Student: The target is a DUF1488 family protein from Lichenihabitantaceae: MPLTHIDEPGEVDAFGVRFTMEERGHRVRCHVFRSAITATADRRAASDADLLEMFQACRGVLERHASSLYDAGHRNPWIEAIVIRT

The starting antibody Fv, numbered sequentially along each chain (H: heavy, L: light, target residues unprefixed), is: VH: QVQLVQSGAEVKKPGASVKVSCKASGYTFTDYLMNWVRQATGQGLEWMGGMFIKYGDTGYAQKFQGRVTMTTNTAISTAYMELSSLRSEDTAVYYCVRSYFKRYGLEYSERFDPWGQGTLVTVSS VL: QSVLTQPPSASGTPGQRVTISCSGSSSNIGDYGVSWYQQLPGTAPKLLIYSNNKRPSGVPDRFSGSKSGTSASLAIGGLQSEDEADYYCAALDDSGSWYAVFGGGTRLTVL

Structure prediction before any mutation:
């Protein structure tokens, strides 16, 4: 089953941003590396606040990648830069 | 044989810095996470931070942000952890440890294997 | 105050079965796999169990793990004197500044 968007903010964590999606009411924690956000936005983040802004601006694309990874069997998707560049 | 070999014990004064090295062998260094975990005498294990080496994504536990720097030299398969502004409560054994990262997911990421032999850092005045 | 709670000690006699518990929350054990480590005195931790119940090569099958809800358990069957060590559980955690969290450790004594 594909993941669907939840209207909740992402949070900066040790490696980038964590965010939540859902499958039929089940919450699924997802992560995106800092480098994947900067690759998607095509710029570097000036701060954690800027990183969150960049994430939110790219969130639709990142969530589609997370849903694809979930459908492929990854129970907690983690988006890395190589996914974006291919 | 997968192996992590760390630099030797250090004795430091408060306010100094320490840099511990961790040389990896027997596996593709850039395909895994490298973590640093410390253990004060008689205490539990505490994650300090880690690096996804392939892309250089580095994360630190908030407690250590501003004092810790983790770097690598991929040409010699070596990771480094530098902790600055040392205090007596930083006296601990510092371990490097590989964790698994299955591409595109967190499966097996709690699998910490192997561990380095540990580096005792003693901070005393 | 470790994020994962273990009993500070456990004991058993040779040949017996002993279990060590690890209690967490939905932000760690509830969502992520659990691993277990053995630490002999003066040595680095050694991986015993990952993904709740999987053993790496070289770990005897008398070591087993399980998970239910937000709690996990390590079982050691056929207890031997060389099993006397400290045991730690670990998991990822997504609620705080830590990425990985460990239990406080359980000192196992073989009587």
């Amino acid at each position: 089953m594909p993941l669907t968007h939840i209207d909740e903010p992402g949070e900066v964590d040790a490696f980038g941003v964590r965010f939540t999606m859902e499958e039929r009411g089940h919450r699924v924690r997802c992560h995106v590396f800092r480098s994947a956000i900067t690759a998607t936005a095509d710029r570097r983040a000036a701060s954690d606040a800027d990183l969150l802004e960049m994430f939110q601006a790219c969130r639709g694309v990142l969530e589609r990648h997370a849903s694809s990874l979930y459908d492929a069997g990854h129970r907690n998707p983690w988006i890395e830069a190589i996914v974006i560049r291919t | 044989q997968v192996q992590l070999v760390q630099s030797g014990a250090e004795v430091k004064k408060p306010g100094a810095s320490v840099k511990v090295s961790c040389k990896a062998s027997g596996y593709t260094f850039t395909d895994y996470l490298m973590n640093w975990v410390r253990q004060a005498t008689g205490q539990g294990l505490e994650w300090m931070g880690g690096m996804f080496i392939k892309y250089g994504d580095t994360g630190y536990a908030q407690k250590f942000q501003g004092r810790v720097t983790m770097t690598t030299n991929t040409a010699i398969s070596t990771a480094y952890m530098e902790l600055s502004s040392l205090r007596s409560e930083d006296t601990a054994v510092y371990y490097c440890v590989r964790s698994y990262f299955k591409r595109y997911g967190l499966e097996y990421s709690e699998r910490f294997d192997p561990w380095g032999q540990g580096t005792l850092v003693t901070v005393s005045s | 105050q470790s994020v994962l709670t273990q009993p500070p000690s456990a004991s058993g006699t040779p040949g017996q079965r002993v279990t060590i518990s690890c209690s967490g929350s939905s932000s760690n054990i509830g969502d992520y796999g659990v691993s277990w480590y053995q630490q002999l005195p003066g040595t680095a931790p050694k991986l015993l169990i990952y993904s709740n119940n999987k053993r790496p090569s070289g770990v005897p099958d008398r070591f087993s793990g399980s998970k239910s809800g937000t709690s996990a358990s390590l079982a050691i069957g056929g207890l031997q004197s060389e099993d006397e060590a400290d045991y730690y559980c670990a998991a990822l955690d997504d609620s705080g500044s830590w990425y990985a969290v460990f239990g406080g450790g359980t000192r196992l004594t073989v009587l």

Tutor: Every structure and outcome here is a model's prediction, plausible but never measured.

Student: H:Asp57 packs against Phe33 and hydrogen-bonds to Arg34 and Ser35; H:Leu106 touches Asn76 and Trp78. Does H:p.Asp57Thr/H:p.Leu106Gly affect binding at all?

Tutor: Yes, predicted binding weakens greatly. No reliable pose emerges, so the cause is unclear.

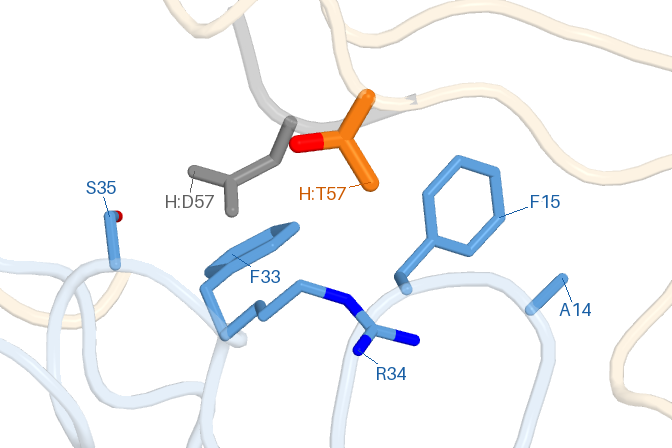
H:p.Asp57Thr near Phe33, Arg34 and Ser35, with the old side chain gray, the new orange and the target blue. Here and below, any dashes link polar atoms that lie close in one sampled model; the description keeps to bonds found in a majority of the models.

Student: H:Leu33 rests on Phe15. True or false: H:p.Leu33Met/H:p.Asp57Thr strengthens binding.

Tutor: False; predicted binding gets weaker. The pose shifts, with H:Met33 grazing Phe15 and H:Thr57 settling against it. Losing the aspartate's hydrogen bonds probably hurts.

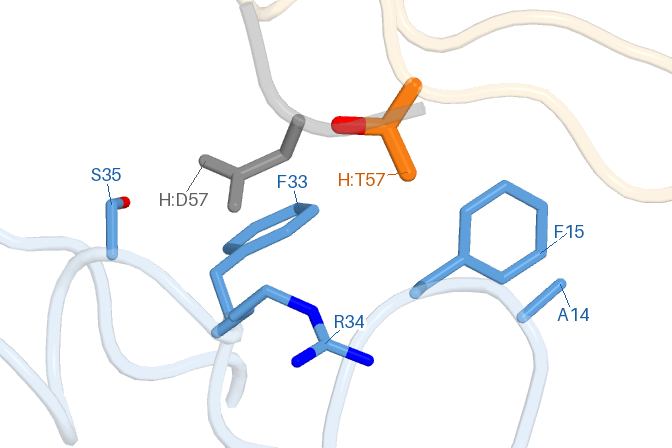
H:p.Asp57Thr near Phe15, Phe33 and Ser35.

Student: Back at the residues touching Ser35 and Trp78, does H:p.Asp57Ala/H:p.Leu106Gly leave binding unchanged?

Tutor: No, modelled binding goes down. H:Ala57 meets Phe15 and H:Gly106 only brushes His74. Alanine's methyl cannot hydrogen-bond, a likely handicap.

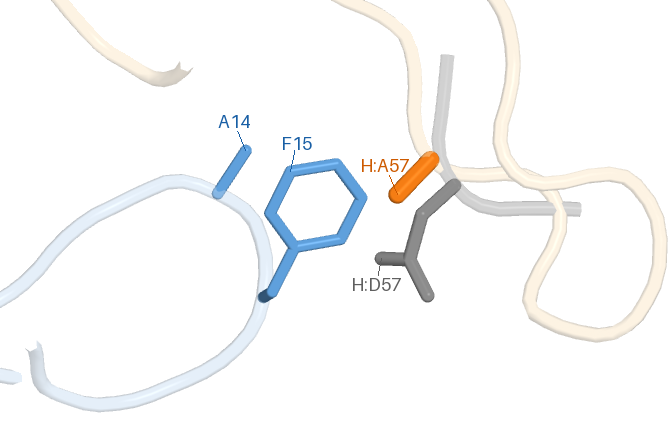
H:p.Asp57Ala near Ala14 and Phe15, with the old binder overlaid on the new pose.

Student: H:Tyr104 contacts Leu69, His74, Glu80 and Trp78's backbone; H:Leu106 still touches Asn76 and Trp78. Does H:p.Tyr104Phe/H:p.Leu106Asp bind less well than the starting design?

Tutor: No, it is predicted to bind far better, and becomes the working design. H:Phe104 lies against Ala72 and His74, while H:Asp106 finds no stable partner. An acid may suit this arginine-bearing target loop, but the contacts explain little.

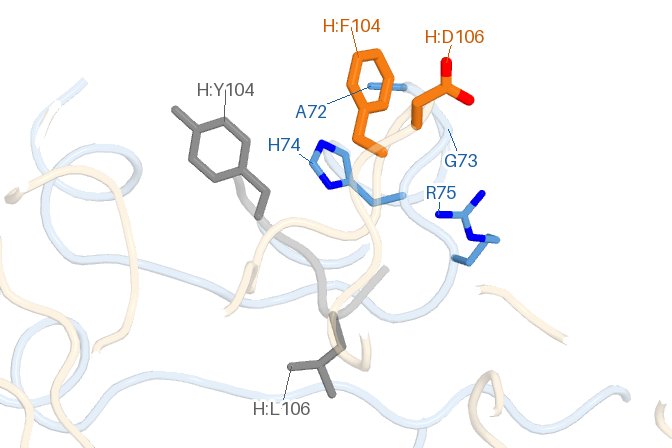
H:p.Tyr104Phe/H:p.Leu106Asp near Ala72, His74 and Arg75, with the old binder overlaid on the new pose.

Student: H:Asp57 holds Arg34 and Ser35, and H:Phe101 touches Phe33. Would you estimate that H:p.Asp57Leu/H:p.Phe101Tyr improves, impairs or maintains binding?

Tutor: It likely impairs it severely, leaving no credible pose. Leucine cannot supply the aspartate's hydrogen bonds, though the added hydroxyl could also matter.

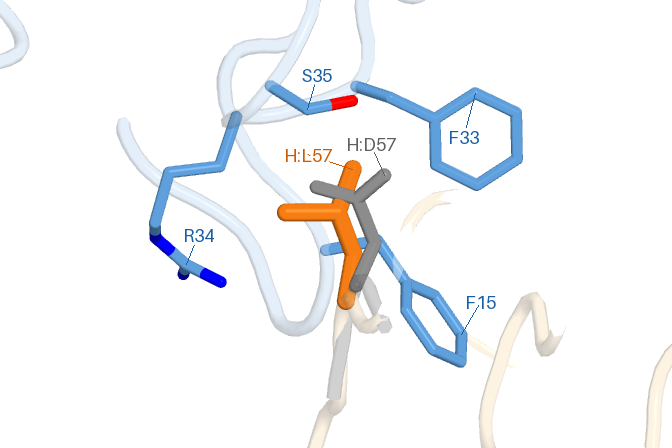
H:p.Asp57Leu near Phe33, Arg34 and Ser35, overlaid on the earlier pose.

Student: H:Leu33 now grazes Phe33, and L:Ser95 grazes Arg18. Does H:p.Leu33Glu/L:p.Ser95Arg do anything to binding?

Tutor: Yes, it strengthens predicted binding, and both mutations carry forward. H:Glu33 has no lasting contact; L:Arg95 bonds to Arg18 through its backbone but approaches the like-charged Arg29. The pose shifts, bringing H:Phe52 onto Phe15 and H:Arg103 onto His74, which may explain the gain.

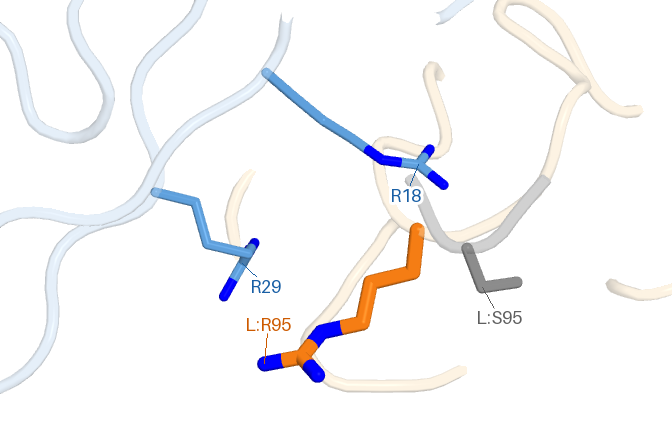
L:p.Ser95Arg near Arg18 and Arg29.

Student: L:Gly30's backbone bonds to Arg75; L:Tyr32 hydrogen-bonds to His31 and Trp78 and touches Asn76. True or false: L:p.Gly30Arg/L:p.Tyr32Arg strengthens binding.

Tutor: False; computed binding gets much weaker. The pose moves, L:Arg30 has no steady partner, and L:Arg32 sits near Arg29. Repulsion and the lost aromatic ring are plausible causes.

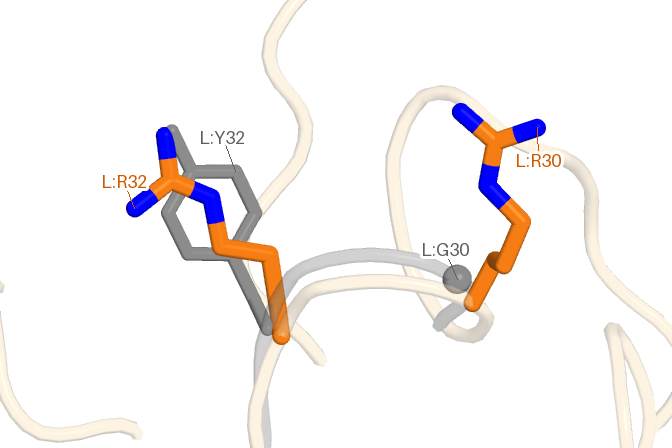
L:p.Gly30Arg/L:p.Tyr32Arg, with the old binder overlaid on the new pose and no target residue close enough to draw.

Student: H:Thr58's backbone bonds to Arg34, and L:Arg95's to Arg18. Does H:p.Thr58Ile/L:p.Arg95Ser leave binding unchanged?

Tutor: No, predicted binding goes up, and this becomes the working design. Both backbone bonds survive. Restoring serine removes a positive charge beside Arg29, which may help, though isoleucine's share cannot be separated.

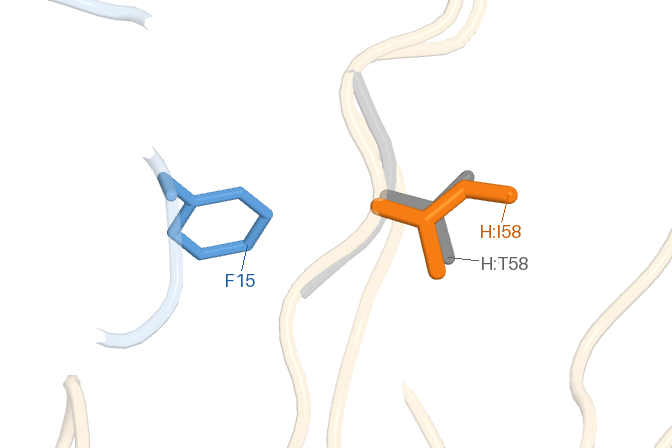
H:p.Thr58Ile near Phe15.

Student: H:Phe101 now leans on Trp78, and L:Asp31 forms salt bridges with Arg29 and Arg75. Does H:p.Phe101Tyr/L:p.Asp31Ser bind less well than the working design?

Tutor: Yes, far less well in the model, with no dependable pose. Serine cannot make those salt bridges, but H:Tyr101 is also suspect, having twice accompanied an unsettled pose.

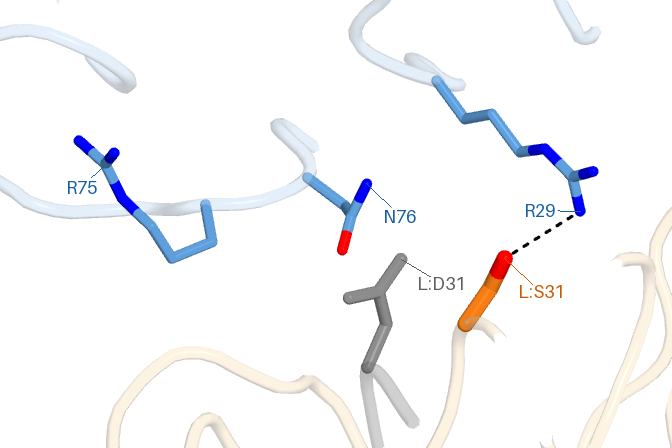
L:p.Asp31Ser near Arg29, Arg75 and Asn76.

Student: H:Gly105 skims Gly73; H:Tyr108 hydrogen-bonds to His74 and packs against it and Trp78. What is your estimate for H:p.Gly105Leu/H:p.Tyr108Leu?

Tutor: It likely impairs binding greatly. H:Leu105 gains little contact, H:Leu108 keeps only Trp78, and H:Arg103 loses its bond to His74. That histidine seems to favor polar partners.

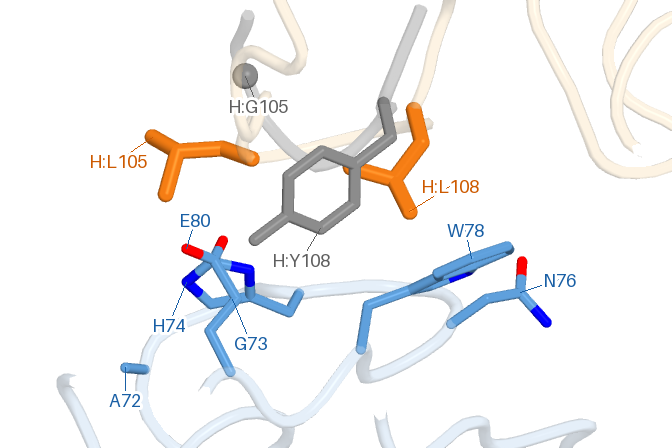
H:p.Gly105Leu/H:p.Tyr108Leu near Gly73, His74 and Trp78.

Student: H:Tyr55 covers Ala81 and Ile82, while H:Asp57 bonds to Ser35. Does H:p.Tyr55Trp/H:p.Asp57Gly affect binding?

Tutor: Yes, modelled binding weakens sharply. H:Trp55 moves to Arg34 and Ser35, H:Gly57 makes only glancing contact, and H:Ile58 loses its backbone bond. Without the aspartate, this loop probably lacks an anchor.

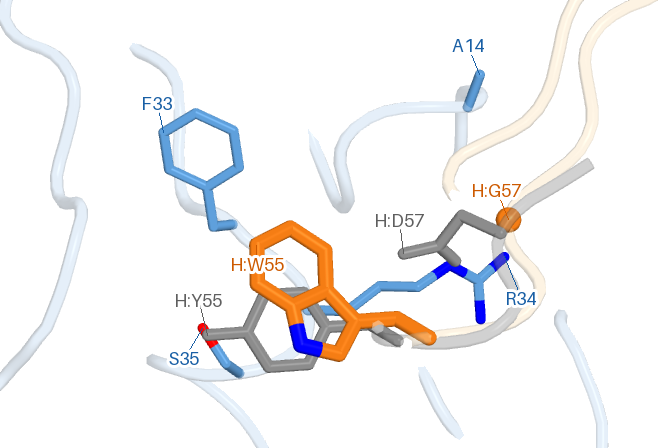
H:p.Tyr55Trp/H:p.Asp57Gly near Phe33, Arg34 and Ser35, with the old binder overlaid on the new pose.

Student: L:Ser95 and L:Gly96 both bond to Arg18 through their backbones. True or false: L:p.Ser95Arg/L:p.Gly96Lys strengthens binding.

Tutor: False; predicted binding gets weaker. L:Arg95 keeps its bond, but L:Lys96 does not. The turn may need glycine's flexibility, and added positive charge probably suits Arg18 poorly.

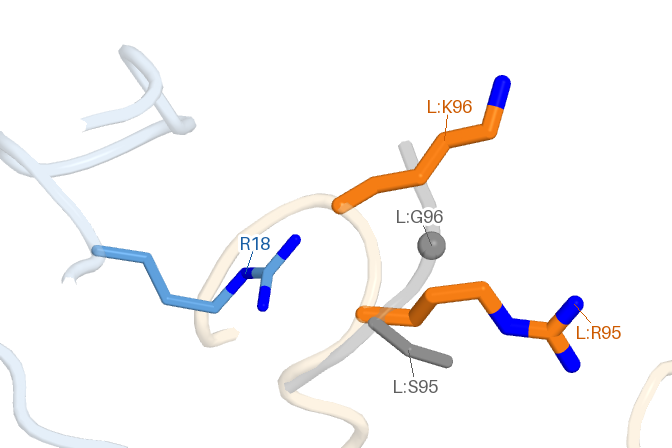
L:p.Ser95Arg/L:p.Gly96Lys near Arg18.

Student: H:Asp57 touches Phe33 and bonds to Ser35; H:Ile58's backbone holds Arg34. Does H:p.Asp57Glu/H:p.Ile58Thr leave binding unchanged?

Tutor: No, computed binding drops steeply. H:Glu57 keeps the Ser35 bonds and gains a salt bridge with Arg34, but leaves Phe33, and H:Thr58 loses the backbone bond. Threonine made that bond earlier, so the longer acid may be displacing the loop.

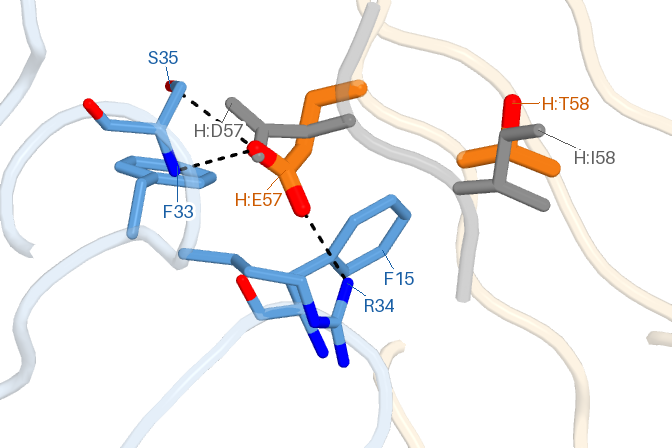
H:p.Asp57Glu/H:p.Ile58Thr near Phe33, Arg34 and Ser35.

Student: H:Tyr55 sits on Ala81 and Ile82, and H:Asp106 now has a salt bridge and backbone bond with Arg75. Does H:p.Tyr55Trp/H:p.Asp106Gln bind less well?

Tutor: No, about as well by prediction, so the working design stays. H:Trp55 covers the same residues, and H:Gln106 swaps the salt bridge for a hydrogen bond. Charge appears optional here, and tryptophan's apparent tolerance points to H:Gly57 as the earlier problem.

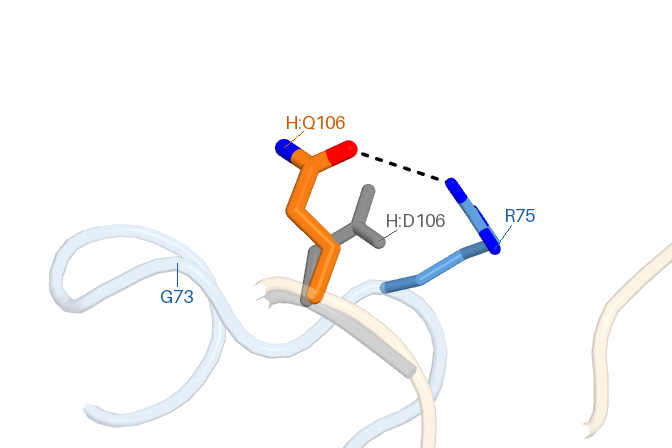
H:p.Asp106Gln near Gly73 and Arg75.

Student: H:Gly50 just reaches Phe15, and L:Ser26's backbone bonds to Arg29. Does H:p.Gly50Ser/L:p.Ser26Arg improve, impair or maintain binding?

Tutor: It likely impairs it heavily. H:Ser50 presses on Phe15, which loses H:Trp47, while L:Arg26 abandons Arg29 and grazes Arg75. Crowding or repulsion could be responsible.

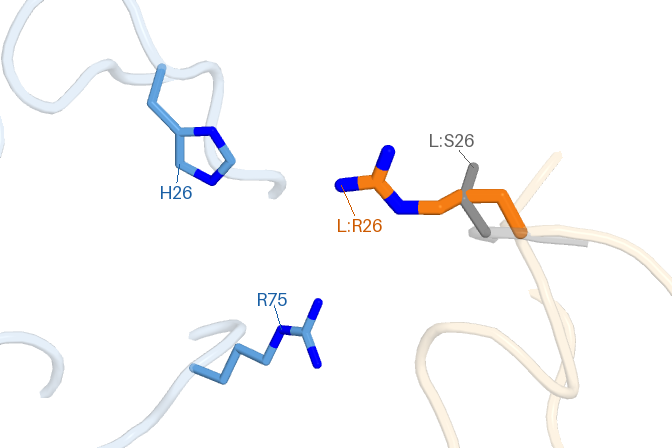
L:p.Ser26Arg near His26 and Arg75.

Student: H:Phe52 packs against Phe15 and Phe33; L:Asp94 pairs with Arg29 and hydrogen-bonds to His31 and Arg18. Does H:p.Phe52Leu/L:p.Asp94Gly do anything?

Tutor: Yes, predicted binding weakens greatly. H:Leu52 retains both phenylalanine contacts, whereas L:Gly94 loses the aspartate's bonds, making the missing acid the likelier cause.

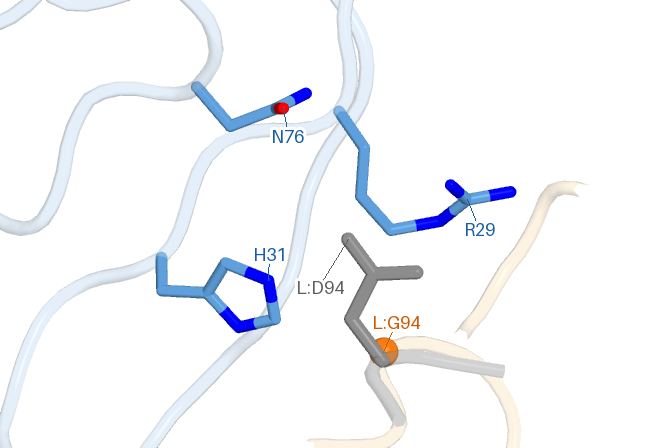
L:p.Asp94Gly near Arg29 and His31.

Student: L:Ser26 holds Arg29, and L:Tyr32 bonds to His31 and Trp78. True or false: L:p.Ser26Asp/L:p.Tyr32His strengthens binding.

Tutor: False; modelled binding is much weaker, and the pose is uncertain. Histidine may be too short to replace tyrosine, but either mutation could be responsible.

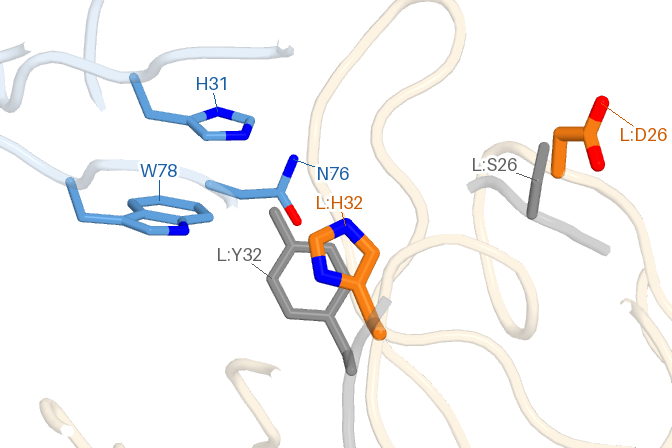
L:p.Ser26Asp/L:p.Tyr32His near His31, Asn76 and Trp78.

Student: L:Ser95's backbone bonds to Arg18, and L:Tyr99 packs against Phe15 and Trp78. Does L:p.Ser95Glu/L:p.Tyr99Phe leave binding unchanged?

Tutor: Yes, essentially unchanged in the prediction, and neither is kept. Those contacts persist, suggesting the hydroxyl of L:Tyr99 is dispensable, although L:Asp31 and L:Asp94 lose their salt bridges with Arg29.

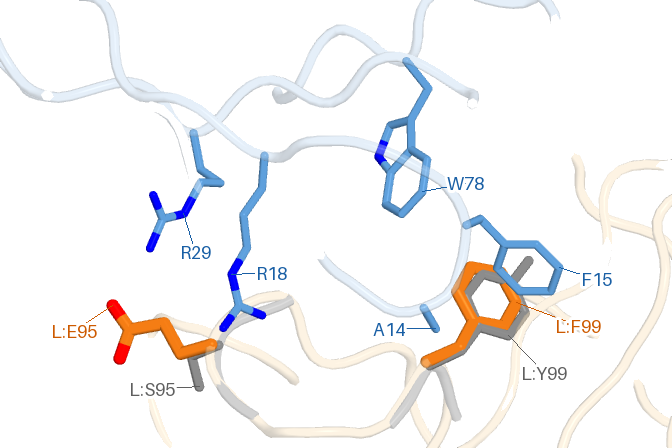
L:p.Ser95Glu/L:p.Tyr99Phe near Phe15, Arg18, Arg29 and Trp78.

Student: Which design is best overall?

Tutor: The one from step eight, carrying H:p.Leu33Glu/H:p.Thr58Ile/H:p.Tyr104Phe/H:p.Leu106Asp, is predicted to bind far better than the start, with a confidently modelled interface: VH: QVQLVQSGAEVKKPGASVKVSCKASGYTFTDYEMNWVRQATGQGLEWMGGMFIKYGDIGYAQKFQGRVTMTTNTAISTAYMELSSLRSEDTAVYYCVRSYFKRFGDEYSERFDPWGQGTLVTVSS VL: QSVLTQPPSASGTPGQRVTISCSGSSSNIGDYGVSWYQQLPGTAPKLLIYSNNKRPSGVPDRFSGSKSGTSASLAIGGLQSEDEADYYCAALDDSGSWYAVFGGGTRLTVL

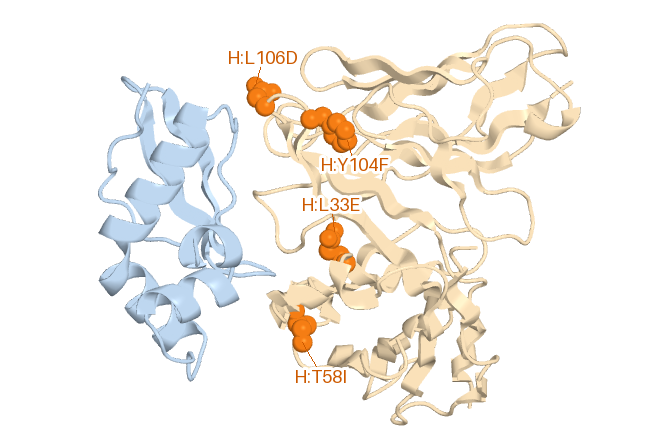
The final complex, target pale blue and binder pale orange, with side chains that differ from the start as orange spheres.

Student: What does this target want from a binder?

Tutor: Mutations came in pairs, so individual roles are inferred. The predictions favor a short acid at H:57 for Ser35, and acids at L:31 and L:94 facing Arg29 and Arg75. H:106 suits aspartate or glutamine beside Arg75. They favor tyrosines at L:32 and H:108, whose rings pack on Trp78 while bonding to His31 and His74, respectively. Aromatics at H:47, H:52 and L:99 cover Phe15, H:Phe101 meets Trp78, and a large ring at H:55 covers Ala81 and Ile82. Backbone bonds from H:58 to Arg34, and from L:95 and L:96 to Arg18, complete the interface.

The predictions mostly discourage extra positive charge in the light-chain loops, along with replacing H:Asp57, adding a hydroxyl to H:Phe101, or enlarging the interface glycines.